Mutations in a nanobody directed at a Cytophagales sigma-70 factor

A tyrosine, with a phenylalanine and a tryptophan on neighbouring helical turns, marked the site studied on the RNA polymerase sigma-70 factor from Cytophagales. Acidic residues and arginines shared this helical surface. All structures and outcomes reported here came from computation, and no affinity was measured.

Target sequence, possibly a single domain: MSLENRLDEVKDSDEHHIRLVSLLAVGSEEAFEEIYDLFWDKLLKFVRSKIKSRESAEEIVQEIFVDLWEKRETQQIRHLSGYLFRSARNKVLDALRAQIVRDQHRDYFFRQNNRKDSGTEASLAFQDLSDAVHISLTRMPEKTREIFRMNRFEFLTVREISSRLQLSERTVEYHIAHALRILRFYLKDFLPSIVLLLIA

Starting nanobody (VHH): QVQLVESGGGLVQAGGSLRLSCAASGSDISLGYVGWYRQAPGKQREVVATSLTPSTTNYADSVKGRFTISRDNDKNTVDLQMNNLKPEDTADYYCRAHITTSSGTGSKYWGQGTQVTVSS

Here is the predicted structure of the unmutated complex.
Amino acid sequence: MSLENRLDEVKDSDEHHIRLVSLLAVGSEEAFEEIYDLFWDKLLKFVRSKIKSRESAEEIVQEIFVDLWEKRETQQIRHLSGYLFRSARNKVLDALRAQIVRDQHRDYFFRQNNRKDSGTEASLAFQDLSDAVHISLTRMPEKTREIFRMNRFEFLTVREISSRLQLSERTVEYHIAHALRILRFYLKDFLPSIVLLLIA
Amino acid sequence: QVQLVESGGGLVQAGGSLRLSCAASGSDISLGYVGWYRQAPGKQREVVATSLTPSTTNYADSVKGRFTISRDNDKNTVDLQMNNLKPEDTADYYCRAHITTSSGTGSKYWGQGTQVTVSS
């Protein structure tokens, strides 16, 4: 690894992110600008992997940064990358949920002769996925589940998990991969785009 | 080929006004975070005004109430209206914008600058 690559990694380090968050909280526009430059492409790539429309994906990423700036004084950001990607995931989930409701509403009009409710089905479909994820988590070995929650729901990196649990990074990677295999097996009947949102 | 081109600088007497304009050239681009910055001789570049959206703007304390940033996302322009100018506003003024191209990749761009001189 070249010295230049290591310096680039230091700029995107947890220590640098902590400094940026503290400066942002007191209104530093330079800190906000740097966060924007560091994360805009990464967030857009993530959102576009789930939302096909370029315009819609850019609007979601823009909303993330508007929220970051507007709530800068009141929110407690412990892990900048995790906070931003959690926000992206939540906004993508809201957009997909709205799309499912619209699709079921359209199906309801076509199925009027079949007497099916579309709005209630959208809510139940999301509930079914949430239940399936919960069940899948209970089927995981305890250590695998713990590591997966830290990585996927707390957005901790493999390195951070390795440090906290005093396990090798390879062991942490194994548990994450194992969790993903379990999820793919139990969630195979759900829409792939929704499943990828949770496990990709 | 994305470029930012500033215009509107010049010499003005104290108390006067200038309007700086920054135009982004390129096809199928969108403006993200934009701002105006200035650098006086011998000093570091400093933020003057920024705009994340047309309604989300921020200003350096030294220019609040005197300067107004505005943007037109259809024309891809960012303007800075400067009123009640003071000699200490003398500087090279630079436009900066984060611009996303059709590929979905965004980058930051700087203009070449426009000089503002405020005479006492």

Residues were numbered sequentially along each chain, without an antibody numbering scheme. Each design was made from, and compared with, the best sequence so far, called the parent sequence.

Design 1. The predicted effect of G32Q and H98D on binding was a reduction. In CDR1, Gln32 reached target Trp40 and Glu58, hydrogen-bonding to the latter. In CDR3, His98 had rested against target Tyr36 and Trp40, whereas Asp98 kept only Trp40 and lay near target Asp37. Backbone hydrogen bonds from binder Thr101 and Gly106 also disappeared, although Thr100 formed new bonds. Charge repulsion may have outweighed the gains, and the parent sequence was retained.

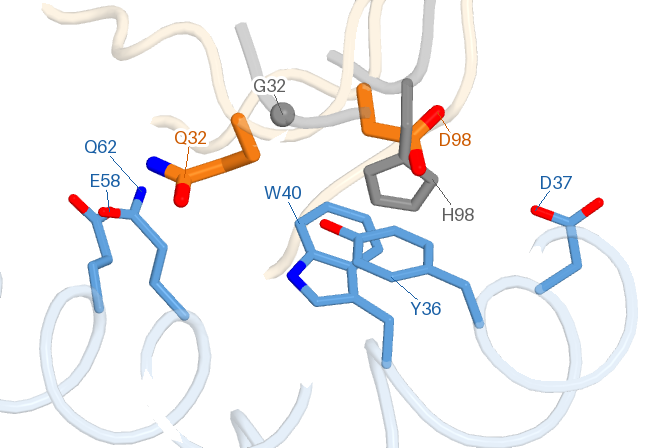
G32Q and H98D near target Tyr36, Asp37, Trp40 and Glu58, with old side chains in gray, new ones in orange and target residues in blue. These views use one predicted model apiece and draw its polar contacts as dashes; some don't hold up in repeat predictions, and the text doesn't count them.

Design 2. Variant S102D/G104A showed no change in predicted affinity and was not kept. Ser102 in CDR3 had only grazed target Arg54, and Asp102 formed a salt bridge with it, perhaps too exposed to solvent to add much. Ala104, like the glycine before it, scarcely reached target Asp41, Leu44 and Arg48.

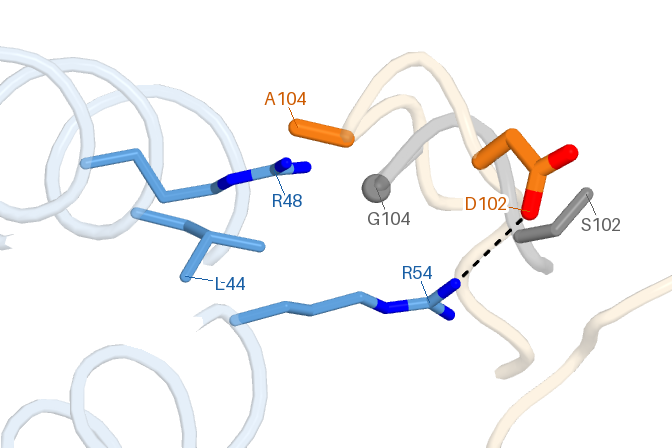
S102D and G104A beside target Leu44, Arg48 and Arg54.

Design 3. Variant S102G behaved in the model as a binder equivalent to the parent sequence, which remained in place. A backbone hydrogen bond to target Arg54 replaced the serine's marginal contact. The side chain at binder position 102 therefore appeared to matter little.

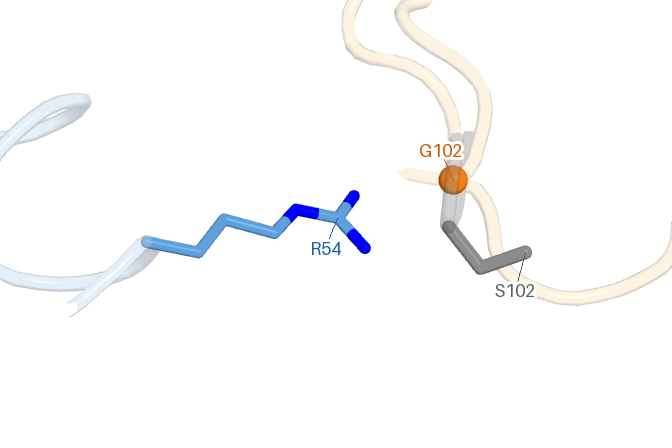
S102G beside target Arg54.

Design 4. The predicted effect of D28G and Y33R, both in CDR1, was an improvement. Gly28 traded the aspartate's salt bridge with target Arg54 for a backbone hydrogen bond. Arg33 preserved the tyrosine's packing against target Phe32, Glu33 and Tyr36, and added salt bridges to Glu29 and Glu33 and a backbone hydrogen bond to Tyr36. A long, positively charged side chain plausibly suited this aromatic and acidic patch, although neither mutation was tested alone. This design became the parent sequence.

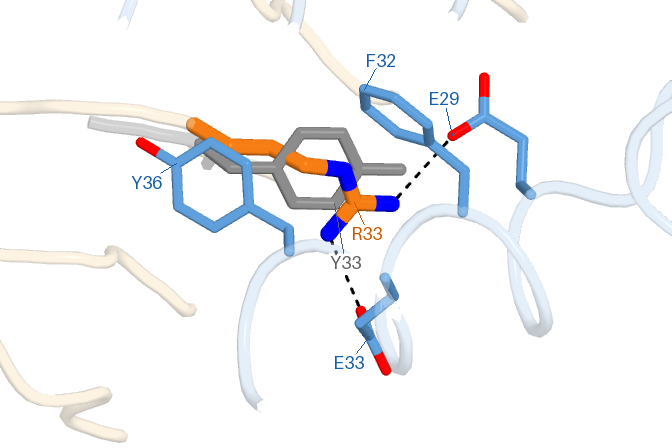
Y33R among target Glu29, Phe32, Glu33 and Tyr36.

Design 5. Variant R96D/H98L showed a large loss in predicted affinity and was discarded. In the parent's CDR3, Arg96 had formed salt bridges with target Glu33 and Asp37, and His98 had lain against target Tyr36 and Trp40. The variant could not be placed reliably, so its contacts were unknown. Reversing a charge beside these carboxylates was a likely cause, but loss of the histidine ring may have contributed.

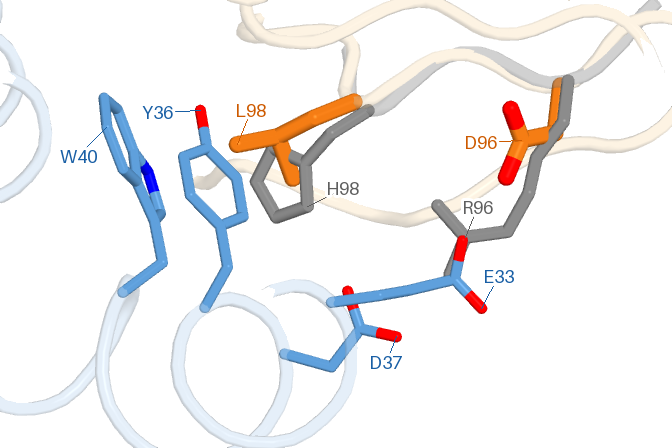
R96D and H98L laid onto the parent's pose, near target Glu33, Tyr36, Asp37 and Trp40.

Design 6. Variant L52F/G106F behaved in the model as a severely compromised binder and was dropped. Leu52 in CDR2 had nestled among target Phe32, Tyr36, Phe65 and Val66, and the backbone of Gly106 in CDR3 had hydrogen-bonded to target Asp41. No dependable binding geometry emerged. A phenyl ring may have crowded either position.

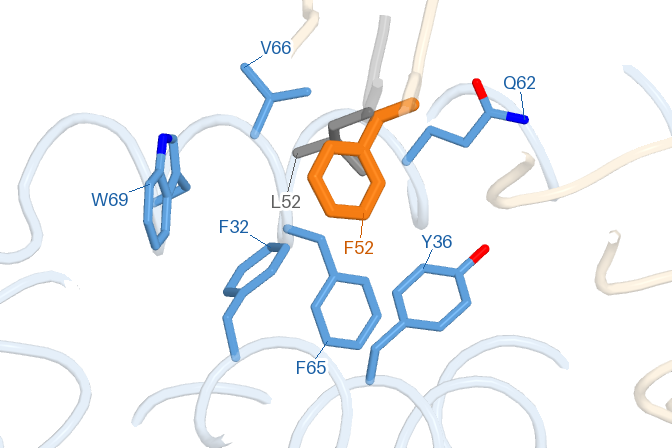
L52F among target Phe32, Tyr36, Phe65 and Val66.

Design 7. The predicted effect of L52F with G106I was a large reduction, and the parent sequence stood. The complex was again too uncertain to interpret. Exchanging the ring at binder position 106 for a branched chain gave no rescue, which left open whether Phe52, the loss of glycine, or both were responsible.

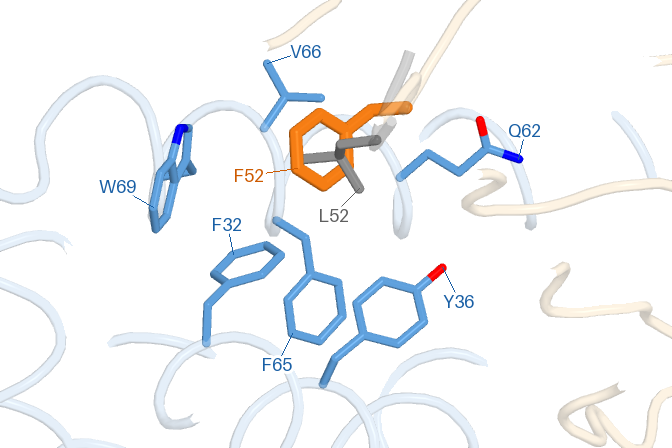
L52F with target Tyr36, Gln62, Phe65 and Val66.

Design 8. Variant T50N showed a loss in predicted affinity and was not kept. Thr50 in CDR2 had both hydrogen-bonded to and packed against target Glu29, while Asn50 retained only the hydrogen bond. This single mutation suggested that threonine's compact, branched shape mattered in addition to its polarity.

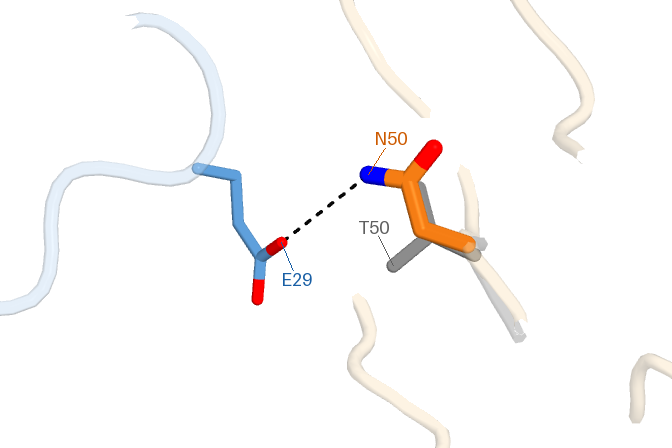
T50N beside target Glu29.

Design 9. Variant S30D/T50I behaved in the model as a severely compromised binder and was set aside. The parent's Ser30 and Thr50 had hydrogen-bonded to target Glu58 and Glu29, respectively. The variant had no trustworthy placement, but both mutations removed a hydroxyl facing a carboxylate, and Asp30 would probably also have repelled Glu58.

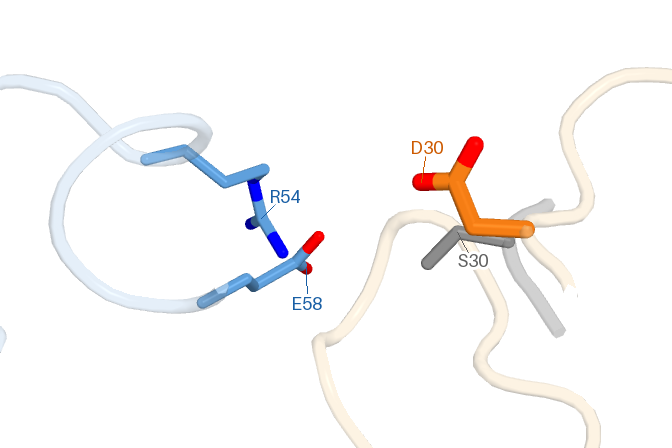
S30D near target Arg54 and Glu58.

Design 10. The predicted effect of K108F on binding was an improvement. Lys108 in CDR3 had formed a salt bridge with target Asp37, whereas Phe108 lay across target Glu33, Tyr36 and Asp37. Binder Arg96 also lost its salt bridge to Asp37, and Asn58 and Thr100 lost some packing. Broad contact from the ring was apparently worth more than these interactions, and the design became the parent sequence.

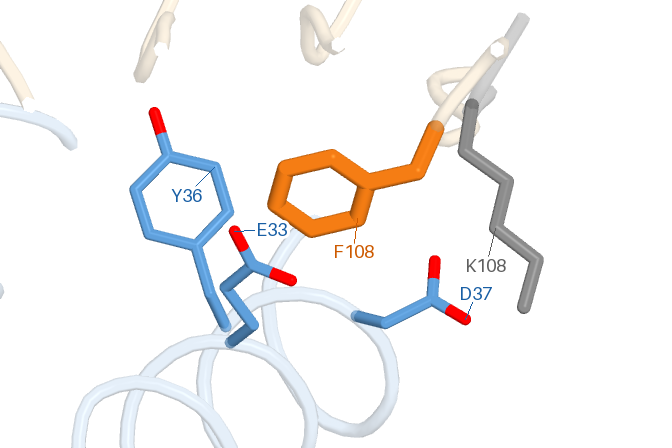
K108F beside target Glu33, Tyr36 and Asp37.

Design 11. Variant R33S/F108L showed a large loss in predicted affinity and was discarded. Arg33 and Phe108 had both engaged the patch around target Glu33 and Tyr36. The nanobody now adopted a different orientation, with Ser33 touching target Val66 and hydrogen-bonding to Glu70, and Leu108 only brushing Val66. Shrinking both side chains probably removed too much of what held the original arrangement.

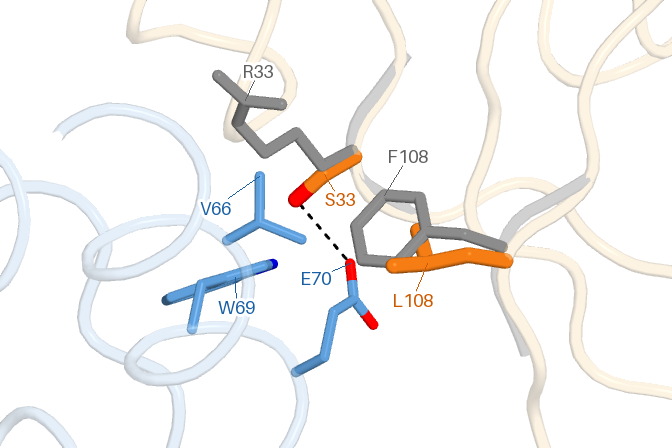
R33S and F108L near target Val66, Trp69 and Glu70, with the parent nanobody laid onto the new pose.

Design 12. Variant T53L/T101W behaved in the model as a severely compromised binder and was dropped. Leu53 in CDR2 packed against target Gln62 and Val66, which the threonine had hardly reached, and Trp101 kept the backbone hydrogen bond to target Arg54. Binder residues 102 to 104 gained backbone hydrogen bonds, while Gly28, Ser30 and Thr100 lost bonds to target Arg54, Glu58 and Trp40, respectively. The loops may have shifted, but the contacts did not explain so large a loss.

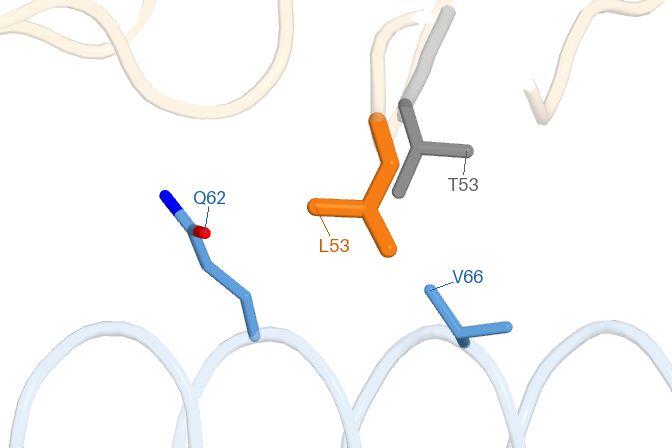
T53L beside target Gln62 and Val66.

Design 13. The predicted effect of S102G and G104L was an improvement. Gly102, like the serine, made only glancing contact with target Arg54. Leu104 packed against target Leu44, Arg48 and Arg54, where glycine had contributed little. Since S102G alone had been neutral in an earlier parent, the leucine was the likelier source of the gain, presumably by covering nonpolar surface that Ala104 had been too short to reach. Both mutations entered the parent sequence.

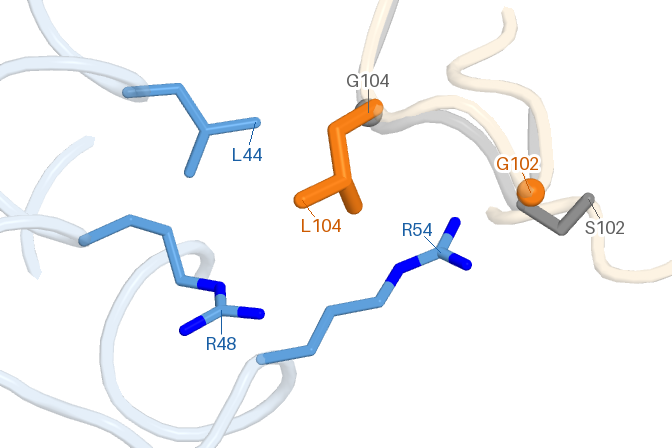
S102G and G104L beside target Leu44, Arg48 and Arg54.

Design 14. Variant F108I showed a large loss in predicted affinity and was not kept. Ile108 still touched target Asp37 but lost the phenylalanine's contacts with Glu33 and Tyr36. Added packing by binder Leu52, Thr53 and Asn58 did not compensate. Hydrophobicity alone thus seemed insufficient at this position, where the ring's reach and flat shape probably mattered.

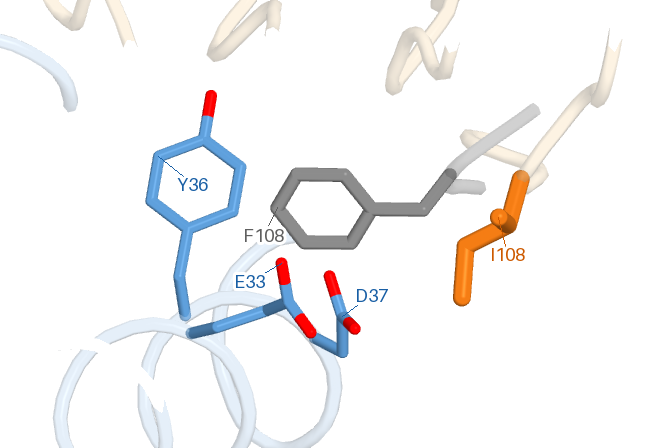
F108I beside target Glu33, Tyr36 and Asp37.

Design 15. Variant L52F/G106F, made on the current parent sequence, behaved in the model as a severely compromised binder and was dropped. Leu52 had contacted target Phe32, Tyr36, Gln62 and Val66, and Gly106 had still bonded to target Asp41. As in design 6, no reliable complex was obtained, so the intervening mutations had not made this pair tolerable.

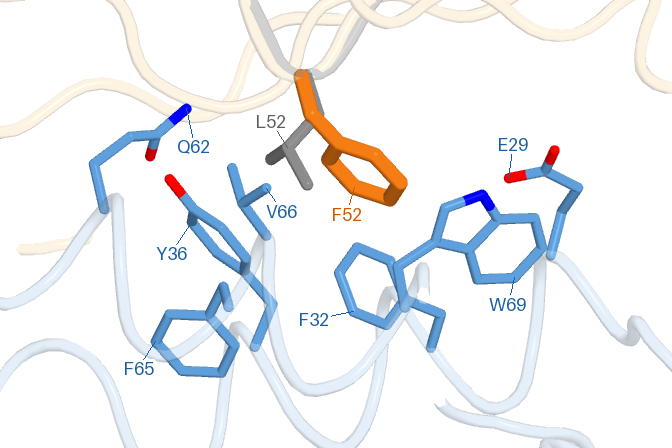
L52F laid onto the parent's pose, among target Phe32, Tyr36, Gln62 and Val66.

Design 16. The predicted effect of T53I and T105D was a large reduction, and the parent sequence was retained. Binder Thr53 had only skimmed target Gln62 and Val66, and Thr105 had only skimmed target Asp41. The variant's placement was uncertain, and such light contacts explained little. Asp105 may have repelled Asp41, although design 12 had also fared badly with a larger residue at position 53.

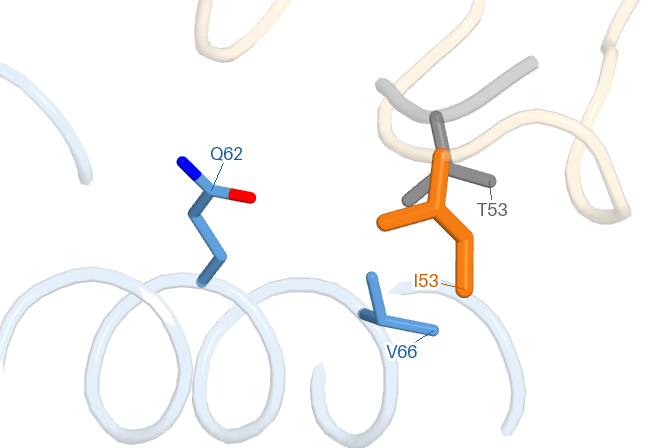
T53I beside target Gln62 and Val66.

Design 13 was the best overall, carrying D28G, Y33R, S102G, G104L and K108F. Its interface was modelled with confidence, and its predicted binding was far better than that of the starting nanobody.

Final sequence: QVQLVESGGGLVQAGGSLRLSCAASGSGISLGRVGWYRQAPGKQREVVATSLTPSTTNYADSVKGRFTISRDNDKNTVDLQMNNLKPEDTADYYCRAHITTGSLTGSFYWGQGTQVTVSS

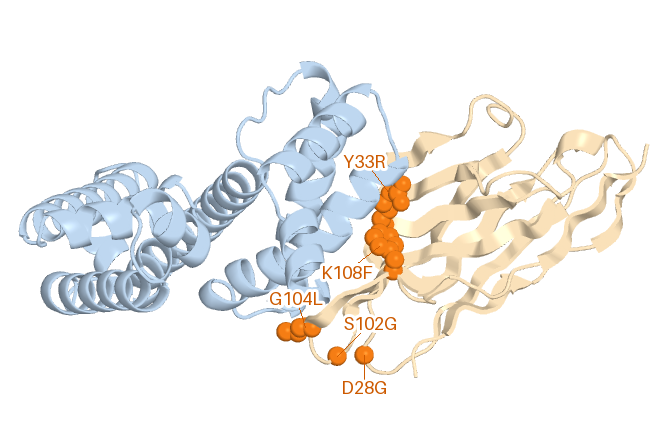
The final complex, with the target in pale blue, the nanobody in pale orange and side chains that differ from the start as orange spheres.

The predictions favored a binder that covered target Tyr36 and satisfied the acidic residues nearby. Arg33 and Arg96 of the binder supplied positive charge toward target Glu29 and Glu33, while Leu52, His98 and an aromatic ring at position 108 surrounded Tyr36. A leucine at binder position 104 suited target Leu44 and the adjacent arginines. Small hydroxyl side chains at binder positions 30 and 50 matched target Glu58 and Glu29, and backbone groups at 28, 100, 101 and 106 held target Arg54 and Asp41. Position 102 was permissive.

The predictions disfavored isoleucine at binder position 108 and asparagine at 50. They also disfavored designs that placed aspartate near target carboxylates (binder positions 30, 96, 98 and 105) or added bulk at 52, 53, 101 and 106, although those mutations were tested only in pairs.